# Fitting a nanobody to the mixed surface of RsfS

How do you cover greasy and aromatic side chains when charged groups sit right beside them? That is the problem at this site on RsfS, the ribosomal silencing factor from Micrococcaceae. Burying hydrocarbon is favorable, but a charge stripped of water needs a partner. All structures and binding outcomes here are predicted, not measured.

Target sequence: MAITELVLSELRTAASAAADKLATNIVGLDVGERLGITDAFLVCSAPSERQIGAIVDEVERQLKEQHDSSPLRREGRGSGTWVLLDYGHMVVHVQHEEERAVYGLDRLYADVAKVDLQLPAEQ

Starting nanobody: QVQLQESGGGLVQAGGSLRLSCAASGSITKDFILTWYRQAPGKQREWVATMRGEDDILYASSVEGRFTLSRDNAKNTVYLQMNSLKPEDTAVYYCNLLYEIHRYWGQGTQVTVSS

Computed backbone of the complex, before any changes:
Amino acid sequence: MAITELVLSELRTAASAAADKLATNIVGLDVGERLGITDAFLVCSAPSERQIGAIVDEVERQLKEQHDSSPLRREGRGSGTWVLLDYGHMVVHVQHEEERAVYGLDRLYADVAKVDLQLPAEQ
Amino acid sequence: QVQLQESGGGLVQAGGSLRLSCAASGSITKDFILTWYRQAPGKQREWVATMRGEDDILYASSVEGRFTLSRDNAKNTVYLQMNSLKPEDTAVYYCNLLYEIHRYWGQGTQVTVSS
């Protein structure tokens, strides 16, 4: 894993926030060597636009509270099947399950390392 | 910065063919995801087809077997070949590009299929 401890800590916060709002298929992708413009993607899914909004709100809240971090840019304008939060060093993708299947970011980046998000399965 | 230009729409009789193009301006690599959507008046946007990288192509069941995606990497262009067109295919067709950390939309091209 080539990402910094700071980026890793923020990724884990974002992943935990998404899990708290029941996001599914939460994956961290170490894309820095391939892209250069950012270090990591966090990708997750939900079955409705309302739940996507709840996930986005919680991710932003916890990153602000725990890391004083706010997105540089948002796409999806709060009413869509795919919200993108650009934090510079990482990008968070929250997608409807259907968009997740169509776009398949984890398939496009299948050869990059996956980040250990330390999400509780049995904690 | 990337801009998308759709072209190739028009009026065609049922059973005919059109080829749509989605050309990306700017310096981009081959690692992108390009999706065609369509939207008829008064209806929600409908997914048509997606190309993920060079060889991972998916089609909606309503168009599979009739529509084919291809790419010309030298021109940064993805083509949607539409054969055996039906009046139900009438819509504005949009391309969407995910490249690196940005999503880009074209402005759409009208396809009208008359009987």

Numbering runs sequentially along each chain, without an antibody scheme. Each variant is built on and compared with the reference, the best design so far.

## Phenylalanine in place of Ile101

Binder Ile101, in CDR3, nestles against target Ile37, Thr38, Phe41 and Val91, and its backbone hydrogen-bonds to target Arg73. With phenylalanine, the variant scores far below the reference. No reliable complex emerges, perhaps because the rigid ring is too bulky for this pocket.

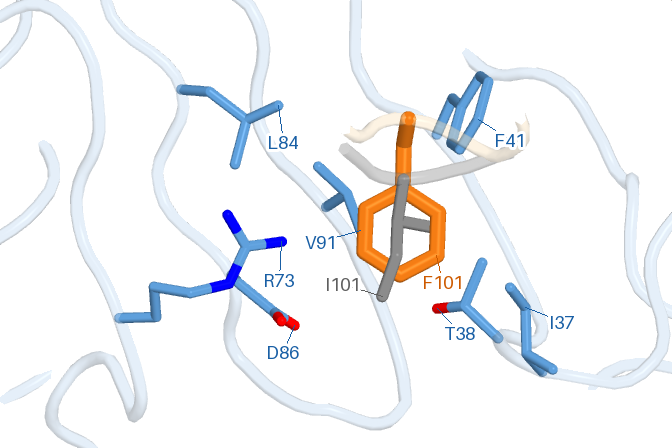
Phenylalanine (orange, new) in place of Ile101 (gray, old), with target residues in blue, including Ile37, Phe41 and Val91. These views use one predicted model apiece and draw its polar contacts as dashes; the text counts only contacts that most of the models share.

## Tyrosine in place of Arg52

In CDR2, Arg52 hydrogen-bonds to the backbone of target Ala101 and Val102 and leans on Tyr103, close to the like charge of Arg107. Tyrosine is predicted to diminish binding. It keeps the Val102 bond and meets target Gly104 and Arg107, but gives up Ala101 and Tyr103. Those losses may outweigh any relief from charge repulsion.

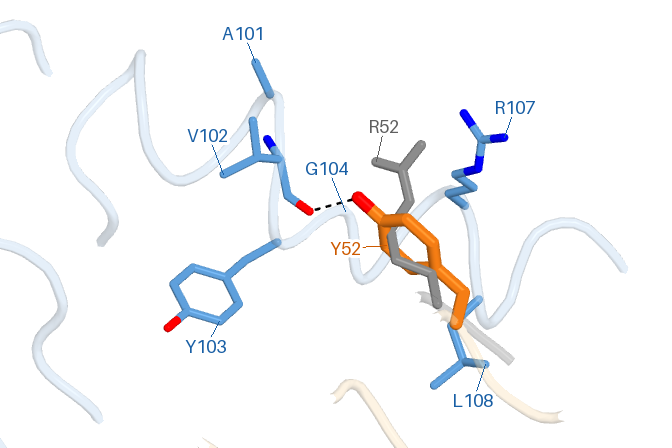
Tyrosine in place of Arg52, near target Val102, Gly104 and Arg107.

## Tryptophan in place of Arg52

A larger ring now replaces the arginine that holds the target backbone. This variant scores below the reference. Tryptophan touches target Val102, Arg107 and Leu108 and bonds to the Gly104 backbone, apparently a poor exchange for arginine's hydrogen bonds.

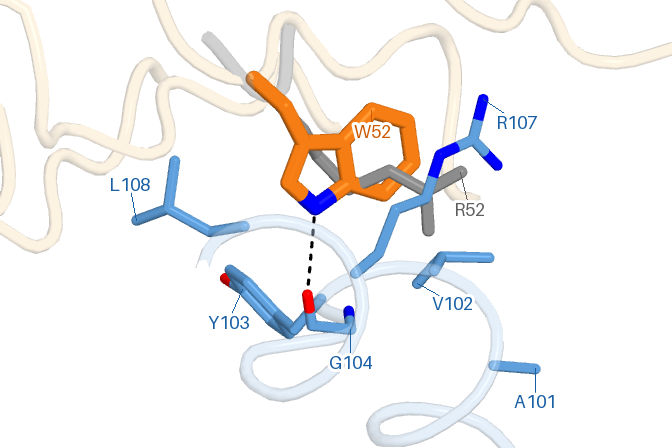
Tryptophan in place of Arg52, near target Val102, Gly104, Arg107 and Leu108.

## Valine in place of Leu58

Leu58 in CDR2 only grazes target Ala101 and Val102. Valine leaves predicted binding essentially unchanged and is not kept. It makes no lasting target contact, suggesting that leucine contributes little here.

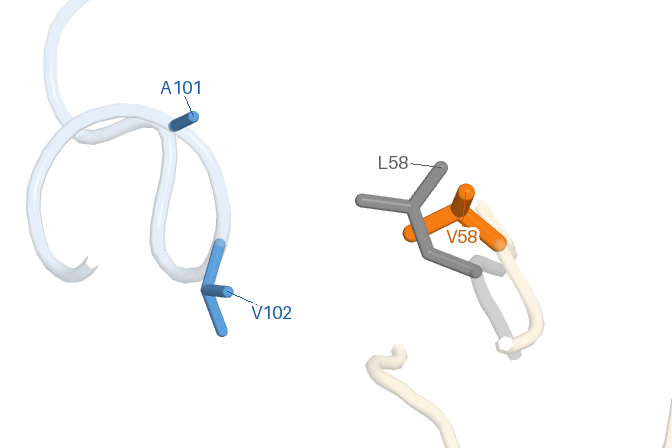
Valine in place of Leu58, with target Ala101 and Val102.

## Methionine in place of Leu58, lysine in place of His102, leucine in place of Arg103

While Leu58 is peripheral, CDR3's His102 touches and hydrogen-bonds to target Arg73. Binder Arg103 lies against target Glu75 and Trp82, bonds to their backbones and forms a salt bridge with Glu75. The combination scores far below the reference and yields no trustworthy placement. Leucine cannot replace arginine's polar interactions, a plausible cause, but no substitution is isolated.

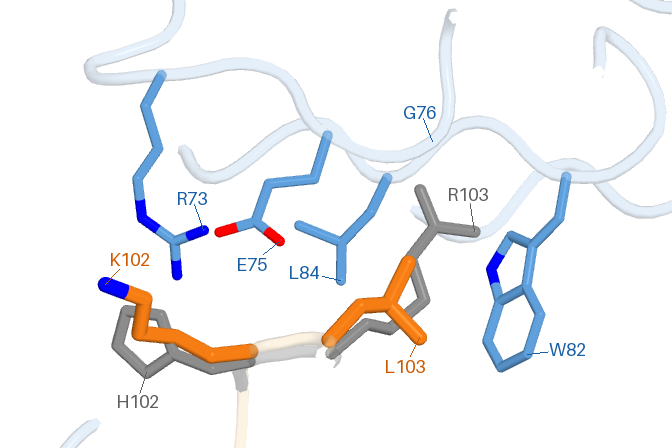
Leucine in place of Arg103 and lysine in place of His102, near target Arg73, Glu75 and Trp82.

## Valine in place of Ile33

Ile33 in CDR1 rests against target Tyr103 and Leu108. Trimming it to valine is predicted to boost binding, and this variant becomes the reference. Val33 retains only Tyr103, while binder Asp31 gains packing with target Arg34 and Tyr109, and binder Arg52 with target Gly104. The smaller side chain may let its neighbors settle closer.

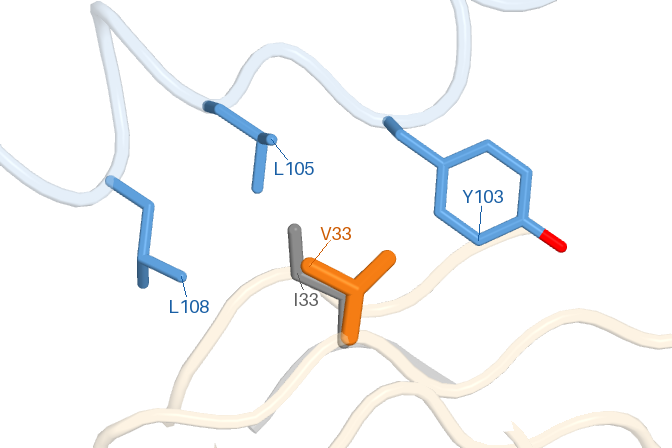
Valine in place of Ile33, with target Tyr103, Leu105 and Leu108.

## Glutamine in place of Arg52

Binder Arg52 now touches target Tyr103 and Gly104 while bonding to the Ala101 and Val102 backbone. Glutamine is predicted to diminish binding sharply. The complex cannot be modelled with confidence, which suggests that a shorter, neutral hydrogen-bond donor cannot do arginine's job.

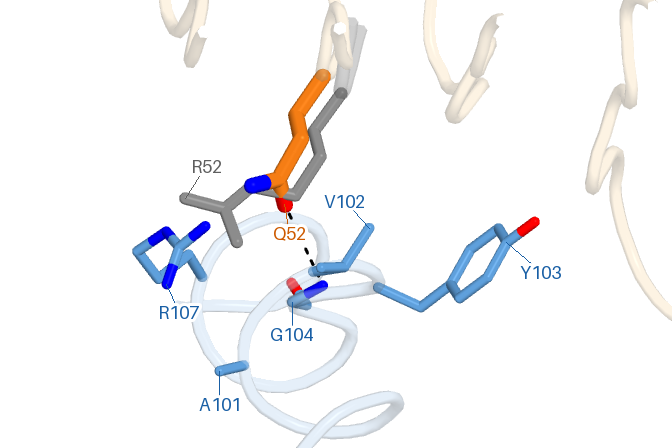
Glutamine in place of Arg52, near target Ala101, Val102 and Tyr103.

## Aspartate in place of Glu100

Glu100 in CDR3 lies against target Ile37. Aspartate, with the same charge and one less methylene, scores below the reference. It loses Ile37 and merely brushes target Leu35 and Phe41, while binder Ile101 loses target Thr38. Glutamate's hydrocarbon stem is probably its useful part.

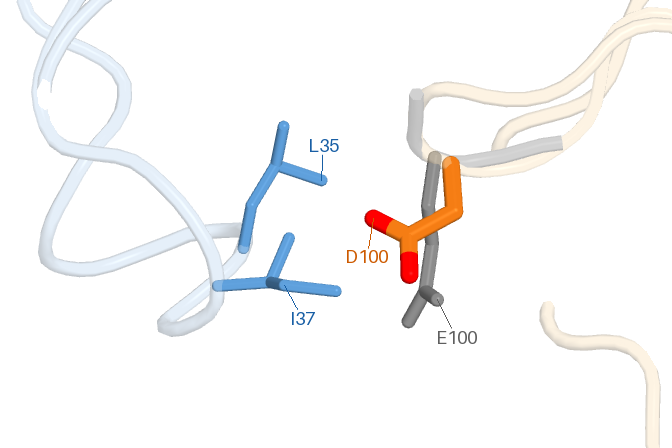
Aspartate in place of Glu100, with target Leu35 and Ile37.

## Arginine in place of Phe32

Phe32 in CDR1 makes only glancing contact with target Leu108. The arginine variant scores about level with the reference, which stays. Its contact with Leu108 is equally faint, so the charge seems to find no partner.

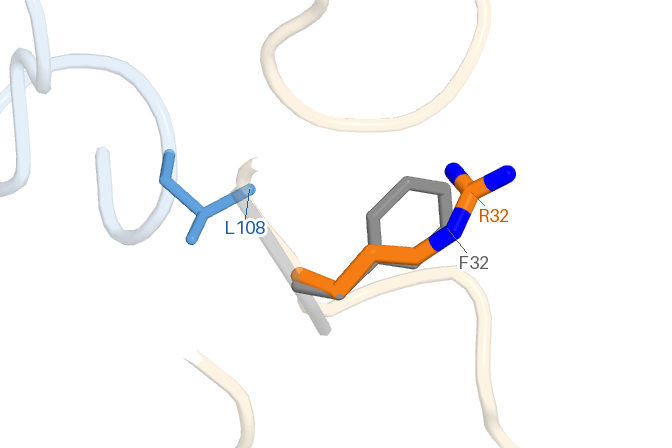
Arginine in place of Phe32, with target Leu108.

## Aspartate in place of Leu58

Binder Leu58 now just skims target Ala101. Aspartate makes no clear difference to predicted binding, and the reference stands. It forms a salt bridge with target Arg107, but binder Asp31 loses target Tyr109, and binder Thr35 loses a hydrogen bond to target Tyr103. The gains and losses may cancel.

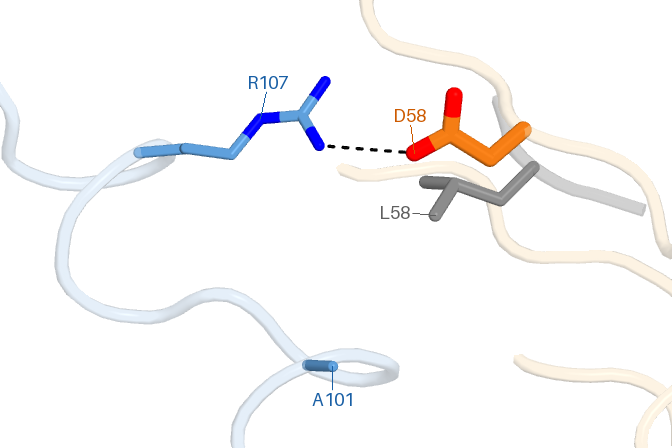
Aspartate in place of Leu58, with target Ala101 and Arg107.

## Arginine in place of His102

Binder His102 sits against target Arg73 and hydrogen-bonds to it. Arginine scores on a par with the reference and does not displace it. The hydrogen bond goes and like charges approach, yet the packing remains. Arginines can stack despite their charge, which might explain the tolerance.

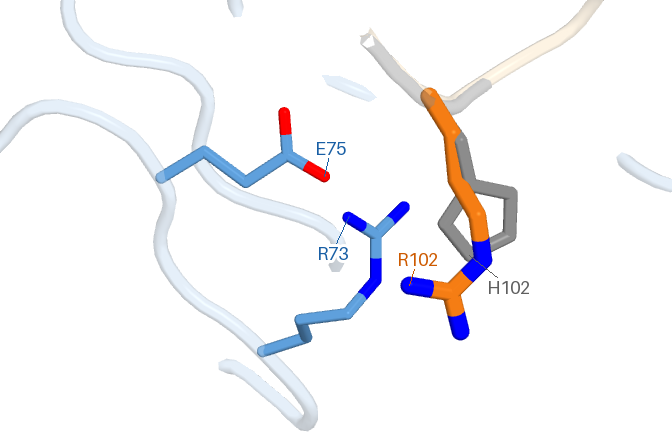
Arginine in place of His102, with target Arg73 and Glu75.

## Serine in place of Phe32

This substitution removes the CDR1 ring that skirts target Leu108. Predicted binding holds steady, and the reference is retained. Serine also hardly reaches Leu108, and packing lost elsewhere with target Thr38, Leu105 and Tyr109 carries no evident cost.

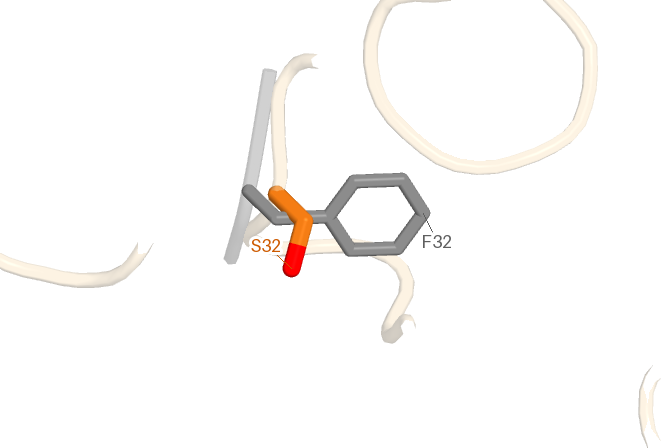
Serine in place of Phe32, with no target residue close enough to draw.

## Leucine in place of Ile101

Here an isomer replaces the isoleucine seated among target Ile37, Thr38, Phe41 and Val91. The variant scores far below the reference. Leucine keeps those partners and the backbone bond to target Arg73, so its own contacts do not explain the drop. Different branching may shift the binder, since its Asp31 loses target Tyr109 and its Thr35 loses the bond to target Tyr103.

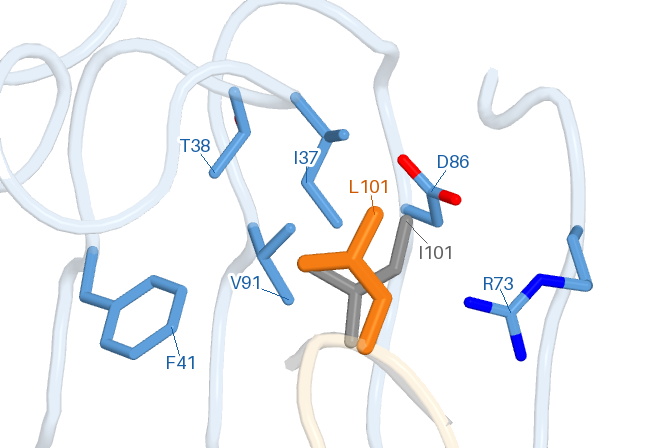
Leucine in place of Ile101, among target Ile37, Thr38, Phe41 and Val91.

## Tyrosine in place of Ile101

Binder Ile101 combines that pocket packing with a backbone bond to target Arg73. Tyrosine is predicted to diminish binding greatly. It reaches target Leu84 and Asp86 but loses Phe41 and the Arg73 hydrogen bond, and binder Leu98 parts from target Leu105. Taken with phenylalanine and leucine, this suggests a pocket that selects for isoleucine's shape.

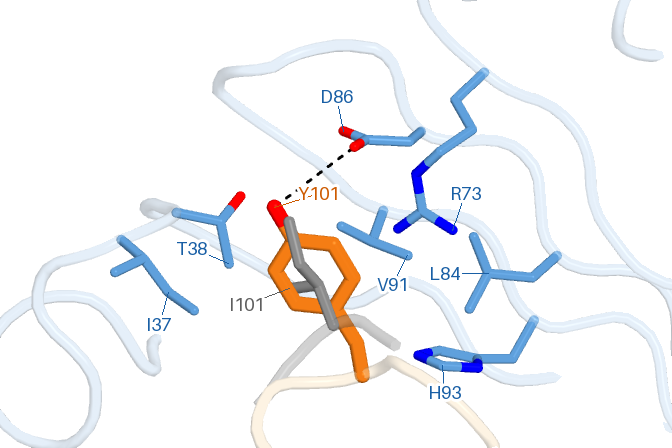
Tyrosine in place of Ile101, near target Arg73, Leu84, Asp86 and Val91.

## Aspartate in place of Leu58, leucine in place of Glu100, arginine in place of His102

The outgoing residues respectively graze target Ala101, rest on Ile37 and hydrogen-bond to Arg73. Together the substitutions score above the reference, and all are carried forward. Asp58 pairs with target Arg107, Leu100 covers target Ile37, and Arg102 lies along target Arg73. Elsewhere, binder Asp31 gains target Leu35 but loses Tyr109.

Asp58 and Arg102 are each neutral alone, so a better hydrophobic match at position 100 is a reasonable explanation. Leucine is not introduced alone, however, and the gain could depend on the combination.

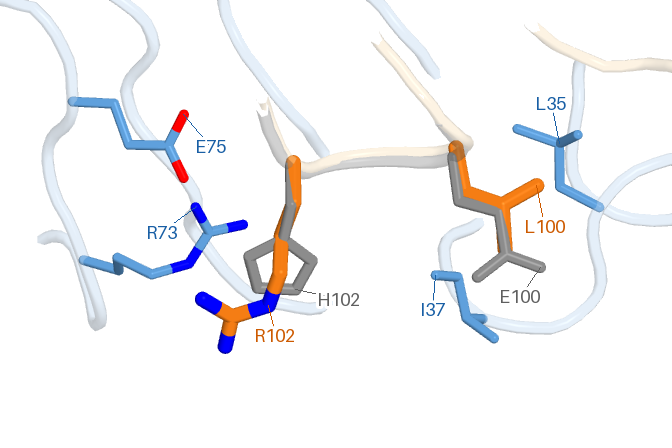
Leucine in place of Glu100 and arginine in place of His102, near target Ile37 and Arg73.

## Alanine in place of Arg52, glycine in place of Leu98, histidine in place of Arg103

Binder Arg52 holds the target backbone from Ala101 to Tyr103. In CDR3, Leu98 touches target Trp82 and Leu105, and Arg103 grips target Glu75 and Trp82. This variant scores far below the reference, with no dependable bound arrangement. Losing polar anchors and hydrophobic bulk together is probably too much, though the blame cannot be apportioned.

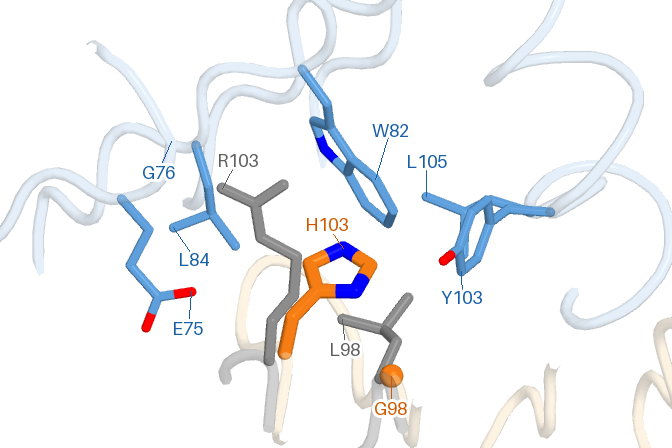
Histidine in place of Arg103 and glycine in place of Leu98, laid onto the earlier design's pose near target Glu75, Trp82 and Leu105.

## Phenylalanine in place of Leu98

Binder Leu98 contacts target Trp82 and Leu105. Phenylalanine is predicted to boost binding, giving a new reference. The ring keeps those partners and adds target Phe41 and His93, while binder Asp31 regains target Tyr109. It likely fills an aromatic-lined space that leucine leaves partly empty.

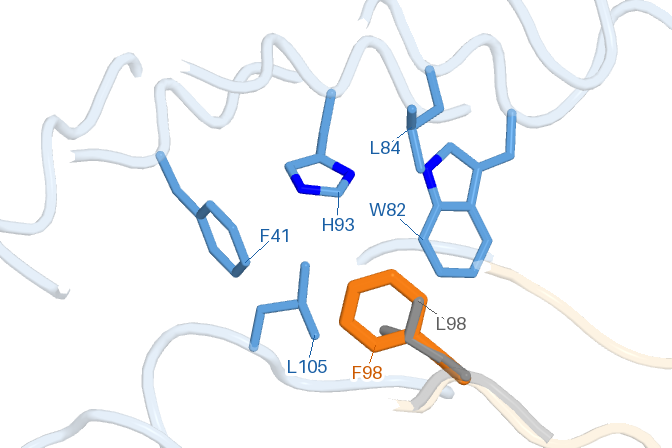
Phenylalanine in place of Leu98, among target Phe41, Trp82, His93 and Leu105.

## Alanine in place of Leu100

Binder Leu100 covers target Ile37. Cut back to alanine, the variant scores below the reference. Alanine misses Ile37 and only brushes target Leu35 and Phe41, just as aspartate does, supporting the idea that this position needs reach.

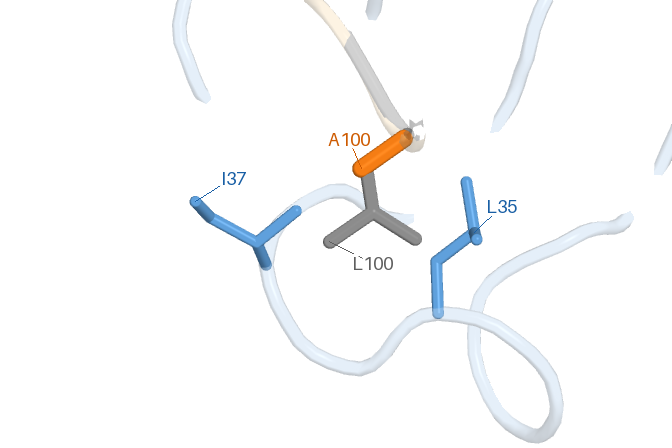
Alanine in place of Leu100, with target Leu35 and Ile37.

## Histidine in place of Phe32

Binder Phe32 still has only marginal contact with target Leu108. Histidine is predicted to diminish binding. Its own contact is similarly slight, but neighboring Asp31 loses packing with target Arg34, Leu35 and Tyr109. The effect may be indirect and specific to histidine or this reference, since arginine and serine are tolerated in an earlier one.

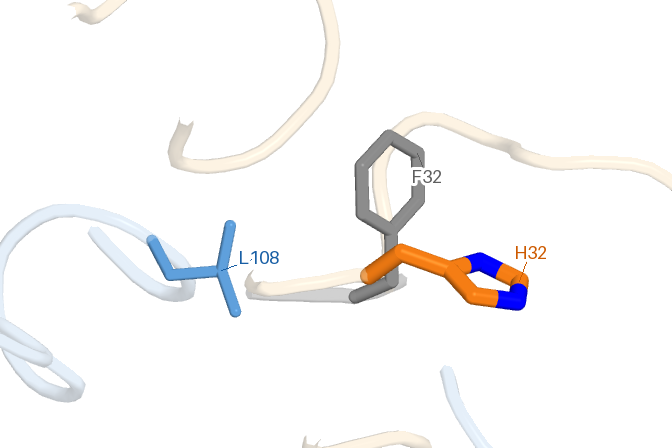
Histidine in place of Phe32, with target Leu108.

## The resulting design and what the target favors

The best design carries valine in place of Ile33, aspartate in place of Leu58, phenylalanine in place of Leu98, leucine in place of Glu100 and arginine in place of His102. It scores far above the start, with a confidently predicted interface.

Final sequence: QVQLQESGGGLVQAGGSLRLSCAASGSITKDFVLTWYRQAPGKQREWVATMRGEDDIDYASSVEGRFTLSRDNAKNTVYLQMNSLKPEDTAVYYCNLFYLIRRYWGQGTQVTVSS

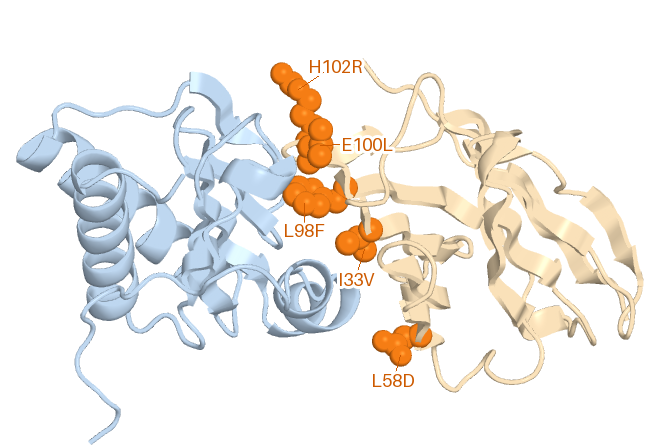
The final complex, with the target pale blue, the binder pale orange and the substituted side chains as orange spheres.

The predictions favor a closely fitted hydrophobic CDR3: phenylalanine at 98 against target Phe41, Trp82 and His93, a side chain at 100 long enough to reach target Ile37, and isoleucine at 101. In CDR1, the smaller valine is preferred at 33, beside target Tyr103.

Around that core, they favor keeping the polar anchors. Binder Arg52 holds the target backbone and outperforms every replacement tried. Binder Arg103 pairs with target Glu75, although it is only replaced in combinations, and binder Asp31, never varied, pairs with target Arg34. Binder positions 58 and 102 are more permissive, and an added salt bridge at 58 brings no clear gain alone.

The substitutions to avoid, on these predictions, are rings or even leucine at 101, aromatics or glutamine at 52, short side chains at 100 and histidine at 32.